The target is a lumazine-binding protein from Rheinheimera.

Target sequence: MKSFVLSVALLFAFNSVPAKAQSTDAELVQQVIQSAYIDGFANLVDISAMERGFHPSFEVLRLKDGNVEKTPIAHWIAGAKKRVENAAGAAPQIIYTGKYLQLDVTGSVAVSKLEVYKSDKLAYTDYLSLYKFDEGWRIVSKVSHSH

Starting minibinder sequence: SELKKILADFGKAVADKKLSLAQRLERKDYYTRRLGVYLRANGADDLAKKAQAKLKAMSVEEVAKKLGPKDFDGIKEIFKGDPESVKILDKLLS

The two are predicted to dock like this:
């Protein structure tokens, strides 16, 4: 019993080191979507967050006339930069917010269902897919419904 | 300065009583994030973290009271007791 207590105390010595609580994978996925998609692409607060949070292979997949149109991340980044230039420092009239309805994580795969509001009006329902890479979670695809 | 513009827009938006409470909270969140991005881009990473934490904890009314006036003293009052943060803010506001 006393030698068992010593062995348990040795194991708990590593567990007793004070450490900040780690974010769950669901929380990390939500933070990536919030920073890259909402703050970056939608609201133009931090365009560099798009480069960190979207994977270079990311595509928007749009259903158009029975076909899938694909828009790569480079086009979104270029468009965001142009929108920043056109705004010329003006305060936004419309702010986008996200309501996270689902955040499903299995191992290194995640899917999020997100409602995107244009001010108070529901504008989009998005389904985002993510992988966990060595550098962290990154968004790899988006399909959407426009309301 | 760009900081002065961010802070002026911030105070105006959160004090705007024509907006609903939900809209004022959206503006508070938006401008808190915009301020953080500005501060990080100017090498003030620690200040950005502190500002986001402090502003997130404040009500819309508290933020409107501190940032509504255009004298910019309110942002420094939020950091009362932290002279290093106030020094950085003074430099960026100059």
């Amino acid at each position: 019993m006393k030698s068992f207590v010593l062995s348990v105390a040795l194991l708990f010595a590593f567990n007793s080191v004070p450490a900040k609580a780690q974010s769950t994978d669901a929380e990390l996925v939500q933070q990536v979507i919030q920073s890259a998609y909402i703050d970056g692409f939608a609201n133009l607060v931090d365009i560099s967050a798009m480069e960190r949070g979207f994977h270079p292979s990311f595509e928007v997949l749009r259903l158009k006339d029975g076909n899938v149109e694909k828009t790569p991340i480079a086009h979104w980044i270029a468009g965001a930069k142009k929108r920043v230039e056109n705004a010329a420092g003006a305060a936004p009239q419309i702010i986008y917010t996200g309501k996270y309805l689902q955040l499903d994580v299995t191992g290194s795969v995640a899917v999020s269902k997100l409602e995107v509001y244009k001010s108070d009006k529901l504008a989009y329902t998005d389904y985002l897919s993510l992988y966990k890479f060595d550098e962290g979670w990154r968004i790899v695809s988006k399909v959407s419904h426009s309301h | 300065s760009e900081l002065k513009k961010i802070l002026a827009d911030f105070g105006k938006a959160v004090a705007d009583k024509k907006l609903s409470l939900a809209q004022r909270l959206e503006r508070k969140d938006y401008y808190t994030r915009r301020l953080g991005v500005y501060l990080r881009a100017n090498g003030a990473d620690d200040l950005a973290k502190k500002a986001q934490a402090k502003l997130k904890a404040m009500s819309v009314e508290e933020v409107a009271k501190k940032l509504g006036p255009k004298d910019f003293d309110g942002i420094k009052e939020i950091f009362k007791g932290d002279p290093e943060s106030v020094k950085i803010l003074d430099k960026l506001l100059s």

All structures and binding effects here are computed predictions, and none is measured experimentally.

## Variant 1

How do the binder substitutions p.Asp29Arg and p.Arg33Lys change binding to the target?

Prediction: They boost binding. Both sit on the binder's helix 2. Asp29 has no steady target contact, whereas Arg29 lies against the target's Gln34 and takes over the salt bridge to its Asp39 from Arg33. Lys33 rests on the target's Asp39 and Val45. Replacing an acid with a base near Asp39 plausibly outweighs the contacts lost by binder Lys5 and Val37. This variant becomes the template, the best design so far, on which further substitutions are made.

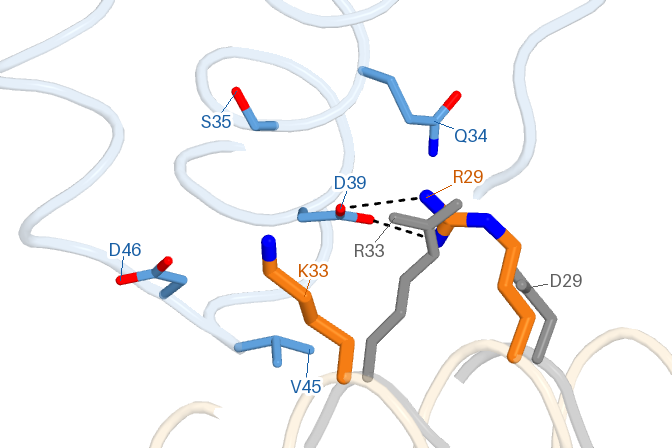
Substitutions p.Asp29Arg and p.Arg33Lys near target Gln34, Asp39 and Val45, with old side chains gray, new ones orange and target residues blue. Only one of the repeated predictions is pictured each time, with dashes for its possible hydrogen bonds; the text goes by what most predictions agree on, which may be fewer bonds.

## Variant 2

Do p.Asp9Thr and p.Glu26Arg make the template a weaker binder?

Prediction: Yes, a much weaker binder. In the template, Asp9 on helix 1 grazes the target's Ala91, while Glu26 on helix 2 meets its Thr97, close to the like charge of its Asp120. Reversing that charge looks attractive, but the variant has no reliable binding pose, and the old contacts do not explain why. The template stays.

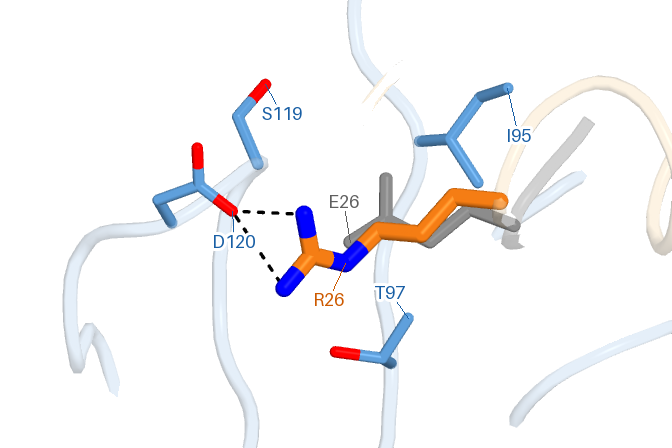
Substitution p.Glu26Arg near target Ile95, Thr97 and Asp120.

## Variant 3

Could p.Arg27Thr and p.Arg29Tyr give the binder a tighter hold?

Prediction: No, a far looser hold, with no dependable placement on the target. Threonine may be too short to follow Arg27 onto the target's Ile95, and neutral tyrosine cannot keep Arg29's salt bridge to its Asp39. Either loss could be responsible, and neither substitution is kept.

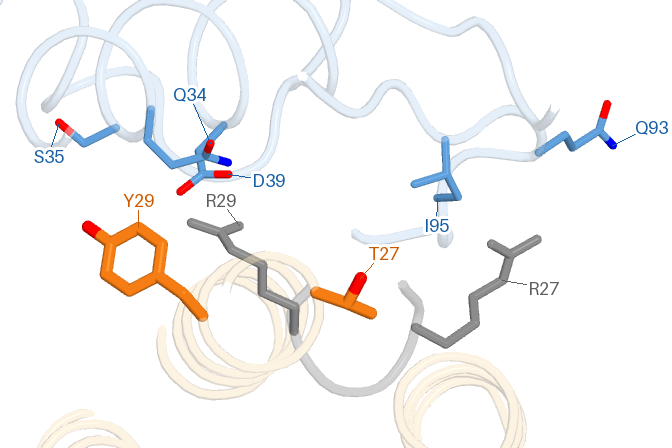
Substitutions p.Arg27Thr and p.Arg29Tyr near target Gln34, Asp39 and Ile95.

## Variant 4

Do p.Asp9Lys and p.Lys33Ala make the association less stable?

Prediction: Yes, it becomes far less stable, and the pose is uncertain. Binder Asp9 only brushes the target's Ala91, but Lys33 lies against its Asp39 and Val45. Alanine gives up both the reach and the positive charge that probably suit this acidic patch, although the new lysine at position 9 may share the blame. The template is unchanged.

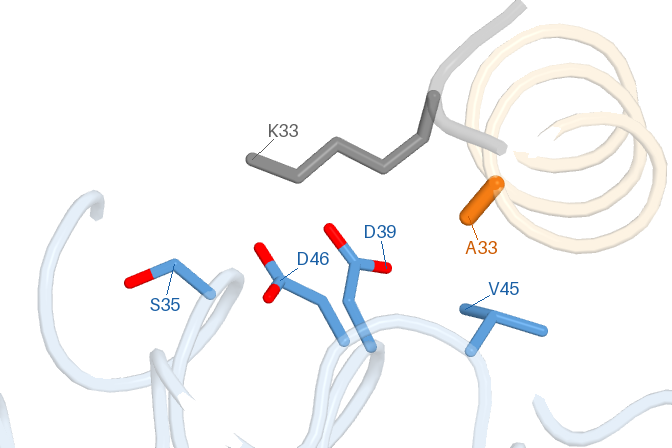
Substitution p.Lys33Ala near target Asp39, Val45 and Asp46.

## Variant 5

What do p.Glu26Ile and p.Gln52Ala do to binding?

Prediction: They strengthen it. Where binder Glu26 meets the target's Thr97, Ile26 nestles against Asn43, Ile95 and Thr97, and it carries no charge to repel Asp120. Position 52, on helix 3, has no steady target contact before or after, so the isoleucine is the likelier cause, though it is not tested alone.

The pose also shifts. Binder Leu19 and Gln23 now reach the target's Ile95, and Ala22 reaches its Thr97. Binder Lys5 loses its hydrogen bond to the backbone of target Gly89, and Tyr30 leaves the target's Asn43 and Ile95. Both substitutions enter the template.

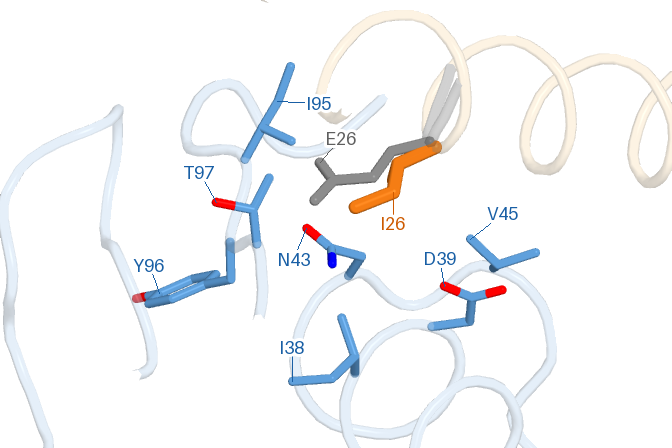
Substitution p.Glu26Ile near target Asn43, Ile95 and Thr97, with the old binder laid onto the new pose.

## Variant 6

Is the binder weaker with p.Ile26Met and p.Arg27Thr?

Prediction: Yes, much weaker, with no convincing pose. In the current template, Arg27 hydrogen-bonds to the backbone of target Pro92 as well as touching Ile95, and threonine probably cannot span that distance. Methionine keeps position 26 nonpolar, but its flexible chain may fit against the target's Asn43, Ile95 and Thr97 less snugly than branched isoleucine. Both are discarded.

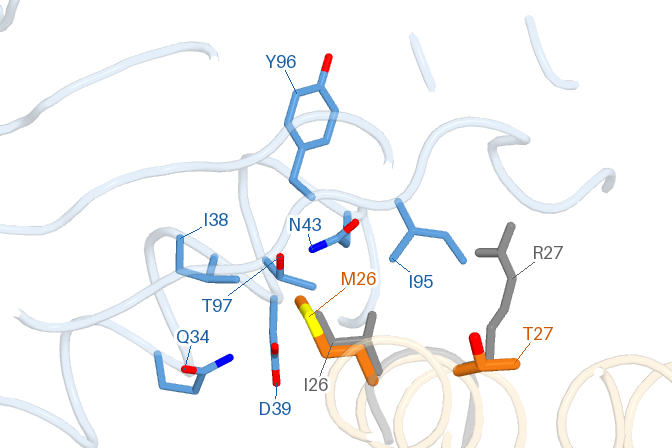
Substitutions p.Ile26Met and p.Arg27Thr near target Asn43, Ile95 and Thr97, with the variant laid onto the template's pose.

## Variant 7

Might p.Arg27Asn and p.Tyr30Phe tighten the binder's grip?

Prediction: No, the grip is far looser, and the binder cannot be placed reliably. Binder Tyr30 sits among the target's loop residues Leu44, Val45, Ala91 and Pro92, and phenylalanine keeps its ring while dropping the hydroxyl. Asparagine can donate hydrogen bonds, but may fall short of the target Pro92 backbone that Arg27 reaches. The two effects cannot be separated, and the template stands.

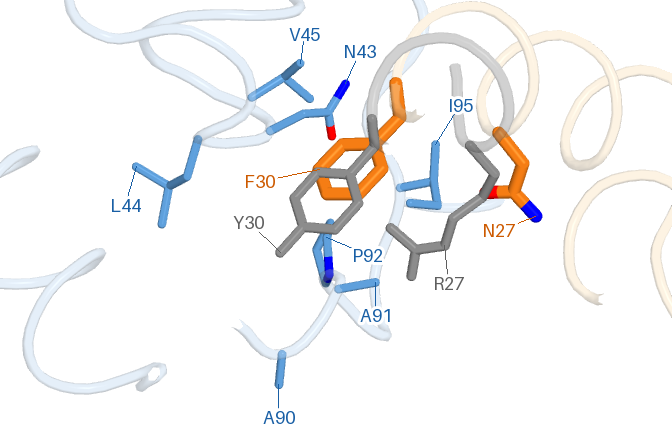
Substitutions p.Arg27Asn and p.Tyr30Phe near target Leu44, Val45, Pro92 and Ile95.

## Variant 8

Do p.Ser20Tyr and p.Ala22Glu destabilize the complex?

Prediction: Yes, severely, leaving no credible pose. Ser20, in a binder loop, skims the target's Asp120, and Ala22 on helix 2 fits against its Thr97. Both replacements are much larger and may crowd this edge of the interface, while glutamate also brings negative charge toward Asp120. Neither is carried forward.

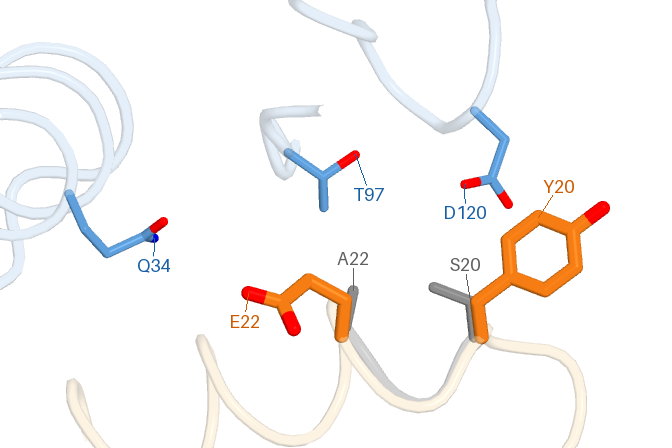
Substitutions p.Ser20Tyr and p.Ala22Glu near target Thr97 and Asp120, with the variant laid onto the template's pose.

## Variant 9

How does binding respond to p.Ala22Asn and p.Tyr30Trp?

Prediction: It stays about as it is. Binder Asn22 makes only glancing contact with the target's Thr97, where alanine sits closely. Trp30 keeps Tyr30's contacts with the target's Val45, Ala91 and Pro92, adds Ala90, and trades packing against Leu44 for a hydrogen bond to its backbone. Binder Tyr31 also settles onto target Ala91. A gain at position 30 may offset a loss at 22, or both may be neutral. The template is retained.

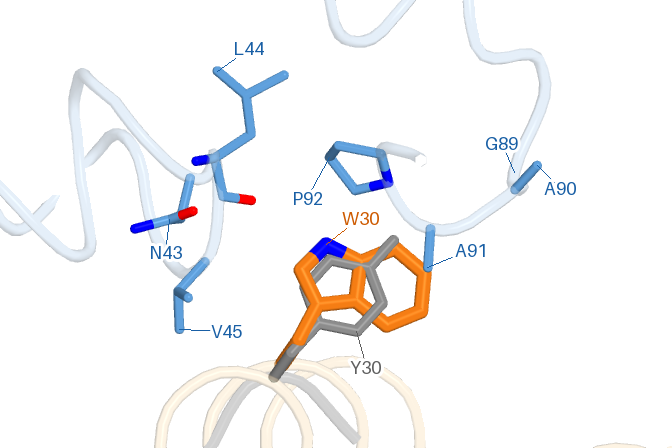
Substitution p.Tyr30Trp among target Leu44, Val45, Ala90, Ala91 and Pro92.

## Variant 10

Would p.Ile26Asn and p.Arg27Val make this a weaker binder?

Prediction: Yes, far weaker, and no trustworthy pose emerges. Asparagine puts a polar amide where binder Ile26 offers a nonpolar surface to the target's Ile95 and Thr97. Valine's side chain cannot replace Arg27's hydrogen bond to target Pro92. Two neighboring anchors are probably disturbed at once, and the template stays.

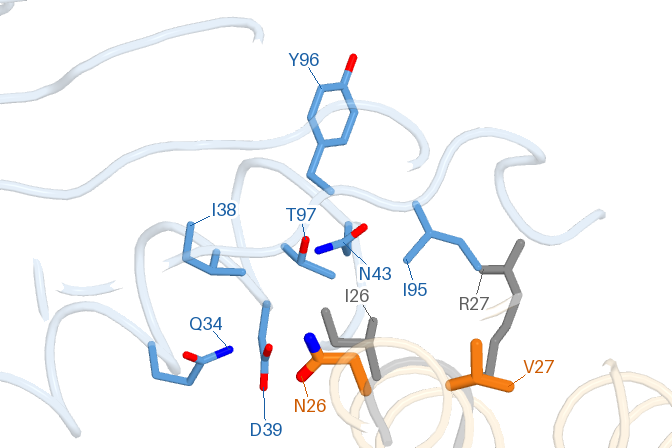
Substitutions p.Ile26Asn and p.Arg27Val near target Asn43, Ile95 and Thr97, with the variant laid onto the template's pose.

## Variant 11

Could p.Tyr30Glu and p.Tyr31Trp secure a firmer hold?

Prediction: No, a much looser one, with the binder's placement in doubt. Glutamate replaces Tyr30's ring with a charge amid the target's nonpolar Leu44, Val45, Ala91 and Pro92, which is likely to be costly. Binder Tyr31 has only a light contact with target Ala91, and the effect of enlarging it is unclear. Both substitutions are dropped.

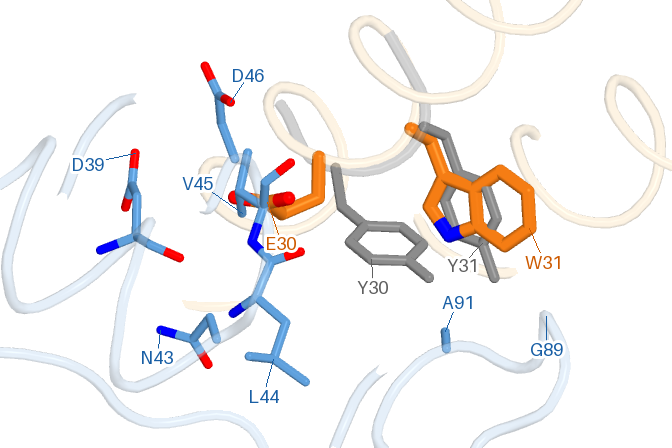
Substitutions p.Tyr30Glu and p.Tyr31Trp near target Leu44, Val45 and Ala91, with the variant laid onto the template's pose.

## Variant 12

Is the association less stable with p.Arg27Met and p.Lys33Val?

Prediction: Yes, far less stable. Binder Met27 still touches the target's Ile95 but lacks the hydrogen bond to Pro92. Lys33 forms a salt bridge with the target's Asp46 in the template, whereas Val33 only grazes Val45 and Asp46. Binder Ala22 also loses target Thr97, and Tyr30 loses Leu44. Nonpolar contact apparently cannot make up for the two missing polar links, so the template remains.

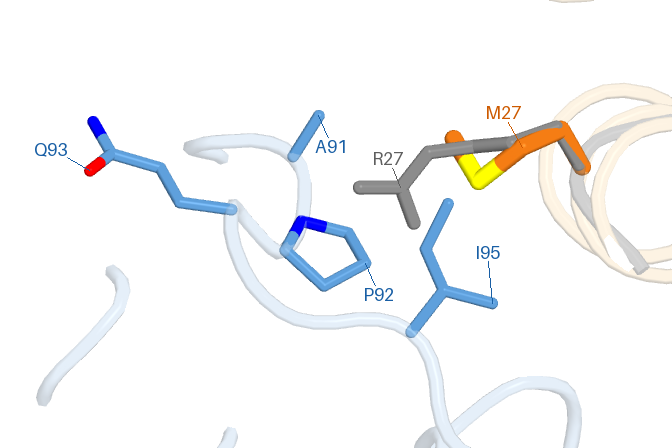
Substitution p.Arg27Met near target Pro92 and Ile95.

## Variant 13

What effect do p.Gln23Glu and p.Arg27Lys have on binding?

Prediction: They erode it sharply, and no well-defined pose remains. Binder Gln23 lies against the target's Ile95, where a charged glutamate may be unwelcome. Lysine keeps Arg27's charge but is shorter and lacks its flat guanidinium group, so it may miss the backbone of target Pro92. These conservative-looking substitutions are both set aside.

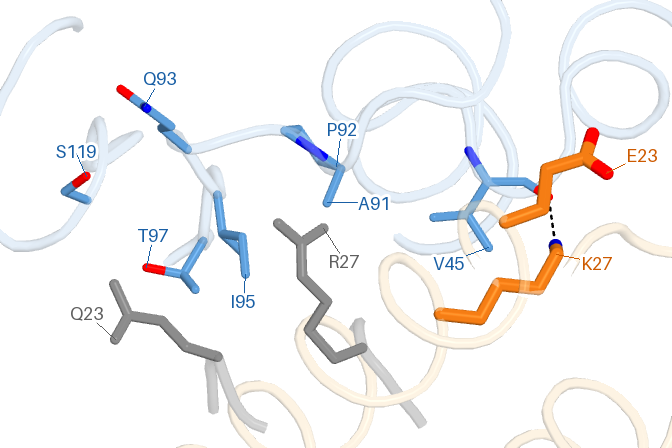
Substitutions p.Gln23Glu and p.Arg27Lys near target Pro92, Ile95 and Ser119.

## Variant 14

Do p.Arg27Tyr and p.Tyr30Trp weaken the binder?

Prediction: Not weaker; stronger, in fact. Binder Tyr27 preserves both the hydrogen bond to the target's Pro92 backbone and the contact with Ile95, suggesting that reach and a suitable donor matter more here than charge. Trp30 covers the target's Val45, Ala90, Ala91 and Pro92, gaining Ala90 and giving up Leu44.

Binder Gln23 adds a hydrogen bond to the backbone of target Ser119, and Tyr31 closes onto Ala91. Binder Leu19 leaves target Ile95, and Lys33 loses its packing against Asp46 while keeping the salt bridge. Since Trp30 brings no net gain alongside Asn22 in variant 9, it cannot take the credit alone. Both substitutions join the template.

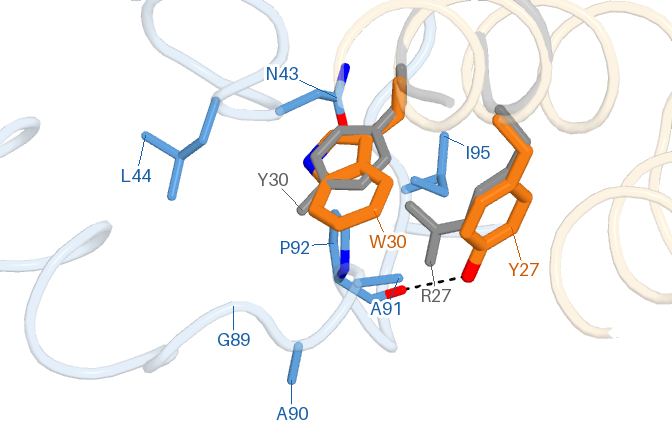
Substitutions p.Arg27Tyr and p.Tyr30Trp near target Ala90, Ala91, Pro92 and Ile95.

## Variant 15

Can p.Tyr27Phe and p.Tyr31Ala give a tighter hold?

Prediction: No, the hold is far looser, and the pose is unresolved. Phenylalanine lacks the hydroxyl with which binder Tyr27 presumably bonds to target Pro92, and alanine removes the ring that Tyr31 lays on target Ala91. Either could explain the decline, and the template keeps both tyrosines.

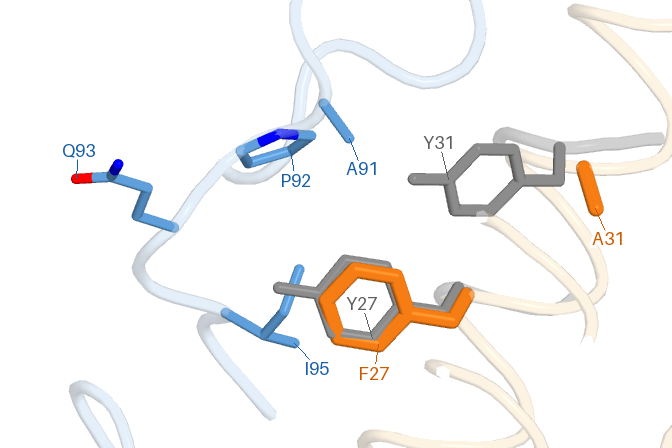
Substitutions p.Tyr27Phe and p.Tyr31Ala near target Ala91, Pro92 and Ile95, with the variant laid onto the template's pose.

## Variant 16

Do p.Ile26Leu and p.Tyr31Leu lower the stability of the complex?

Prediction: Yes, greatly, with no reliable docking position. Leucine branches farther from the backbone than binder Ile26 and may fit the target's Asn43, Ile95 and Thr97 poorly. At position 31 it replaces the aromatic ring resting on target Ala91. Nonpolar character alone seems insufficient at one or both sites, and the template is unchanged.

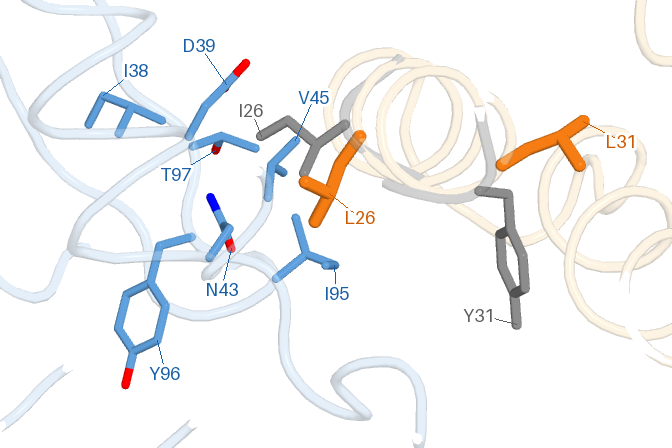
Substitutions p.Ile26Leu and p.Tyr31Leu near target Asn43, Ile95 and Thr97, with the variant laid onto the template's pose.

## What the predictions favor

The best design is variant 14, which has a confidently modelled interface and is predicted to bind far better than the start. It carries p.Glu26Ile, p.Arg27Tyr, p.Asp29Arg, p.Tyr30Trp, p.Arg33Lys and p.Gln52Ala.

Final sequence: SELKKILADFGKAVADKKLSLAQRLIYKRWYTKRLGVYLRANGADDLAKKAAAKLKAMSVEEVAKKLGPKDFDGIKEIFKGDPESVKILDKLLS

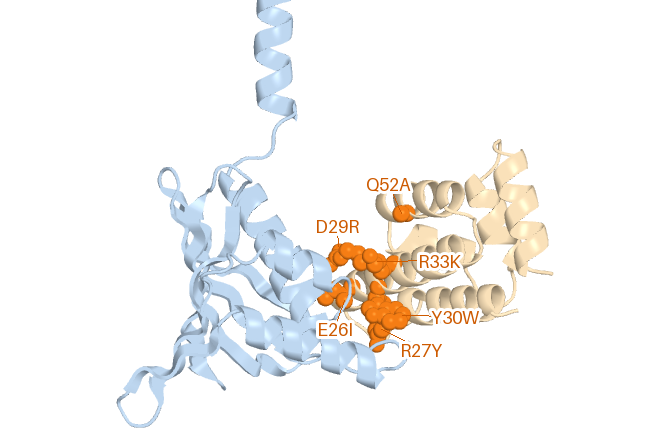
The final complex, with the target pale blue, the binder pale orange and side chains that differ from the start as orange spheres.

Binder helix 2 carries the interface. Because substitutions come in pairs, the preference at each position is an inference. At the center, the predictions favor isoleucine at 26 against the target's Asn43, Ile95 and Thr97, and a long hydrogen-bond donor at 27, tyrosine or arginine, reaching the backbone of its Pro92. They favor tryptophan or tyrosine at 30 among the target's nonpolar loop residues, with Tyr31 on its Ala91.

On one flank, basic binder residues Arg29 and Lys33 pair with the target's Asp39 and Asp46. On the other, small Ala22 fits against target Thr97, and neutral Gln23 meets Ile95 and the Ser119 backbone.

The predictions argue against charge at binder positions 26 and 30, acids at 22 and 23, shorter or donor-free side chains at 27, and removing the positive charge at 29 or 33. Even close substitutes, such as leucine at 26 or lysine at 27, appear only in variants predicted to bind far worse.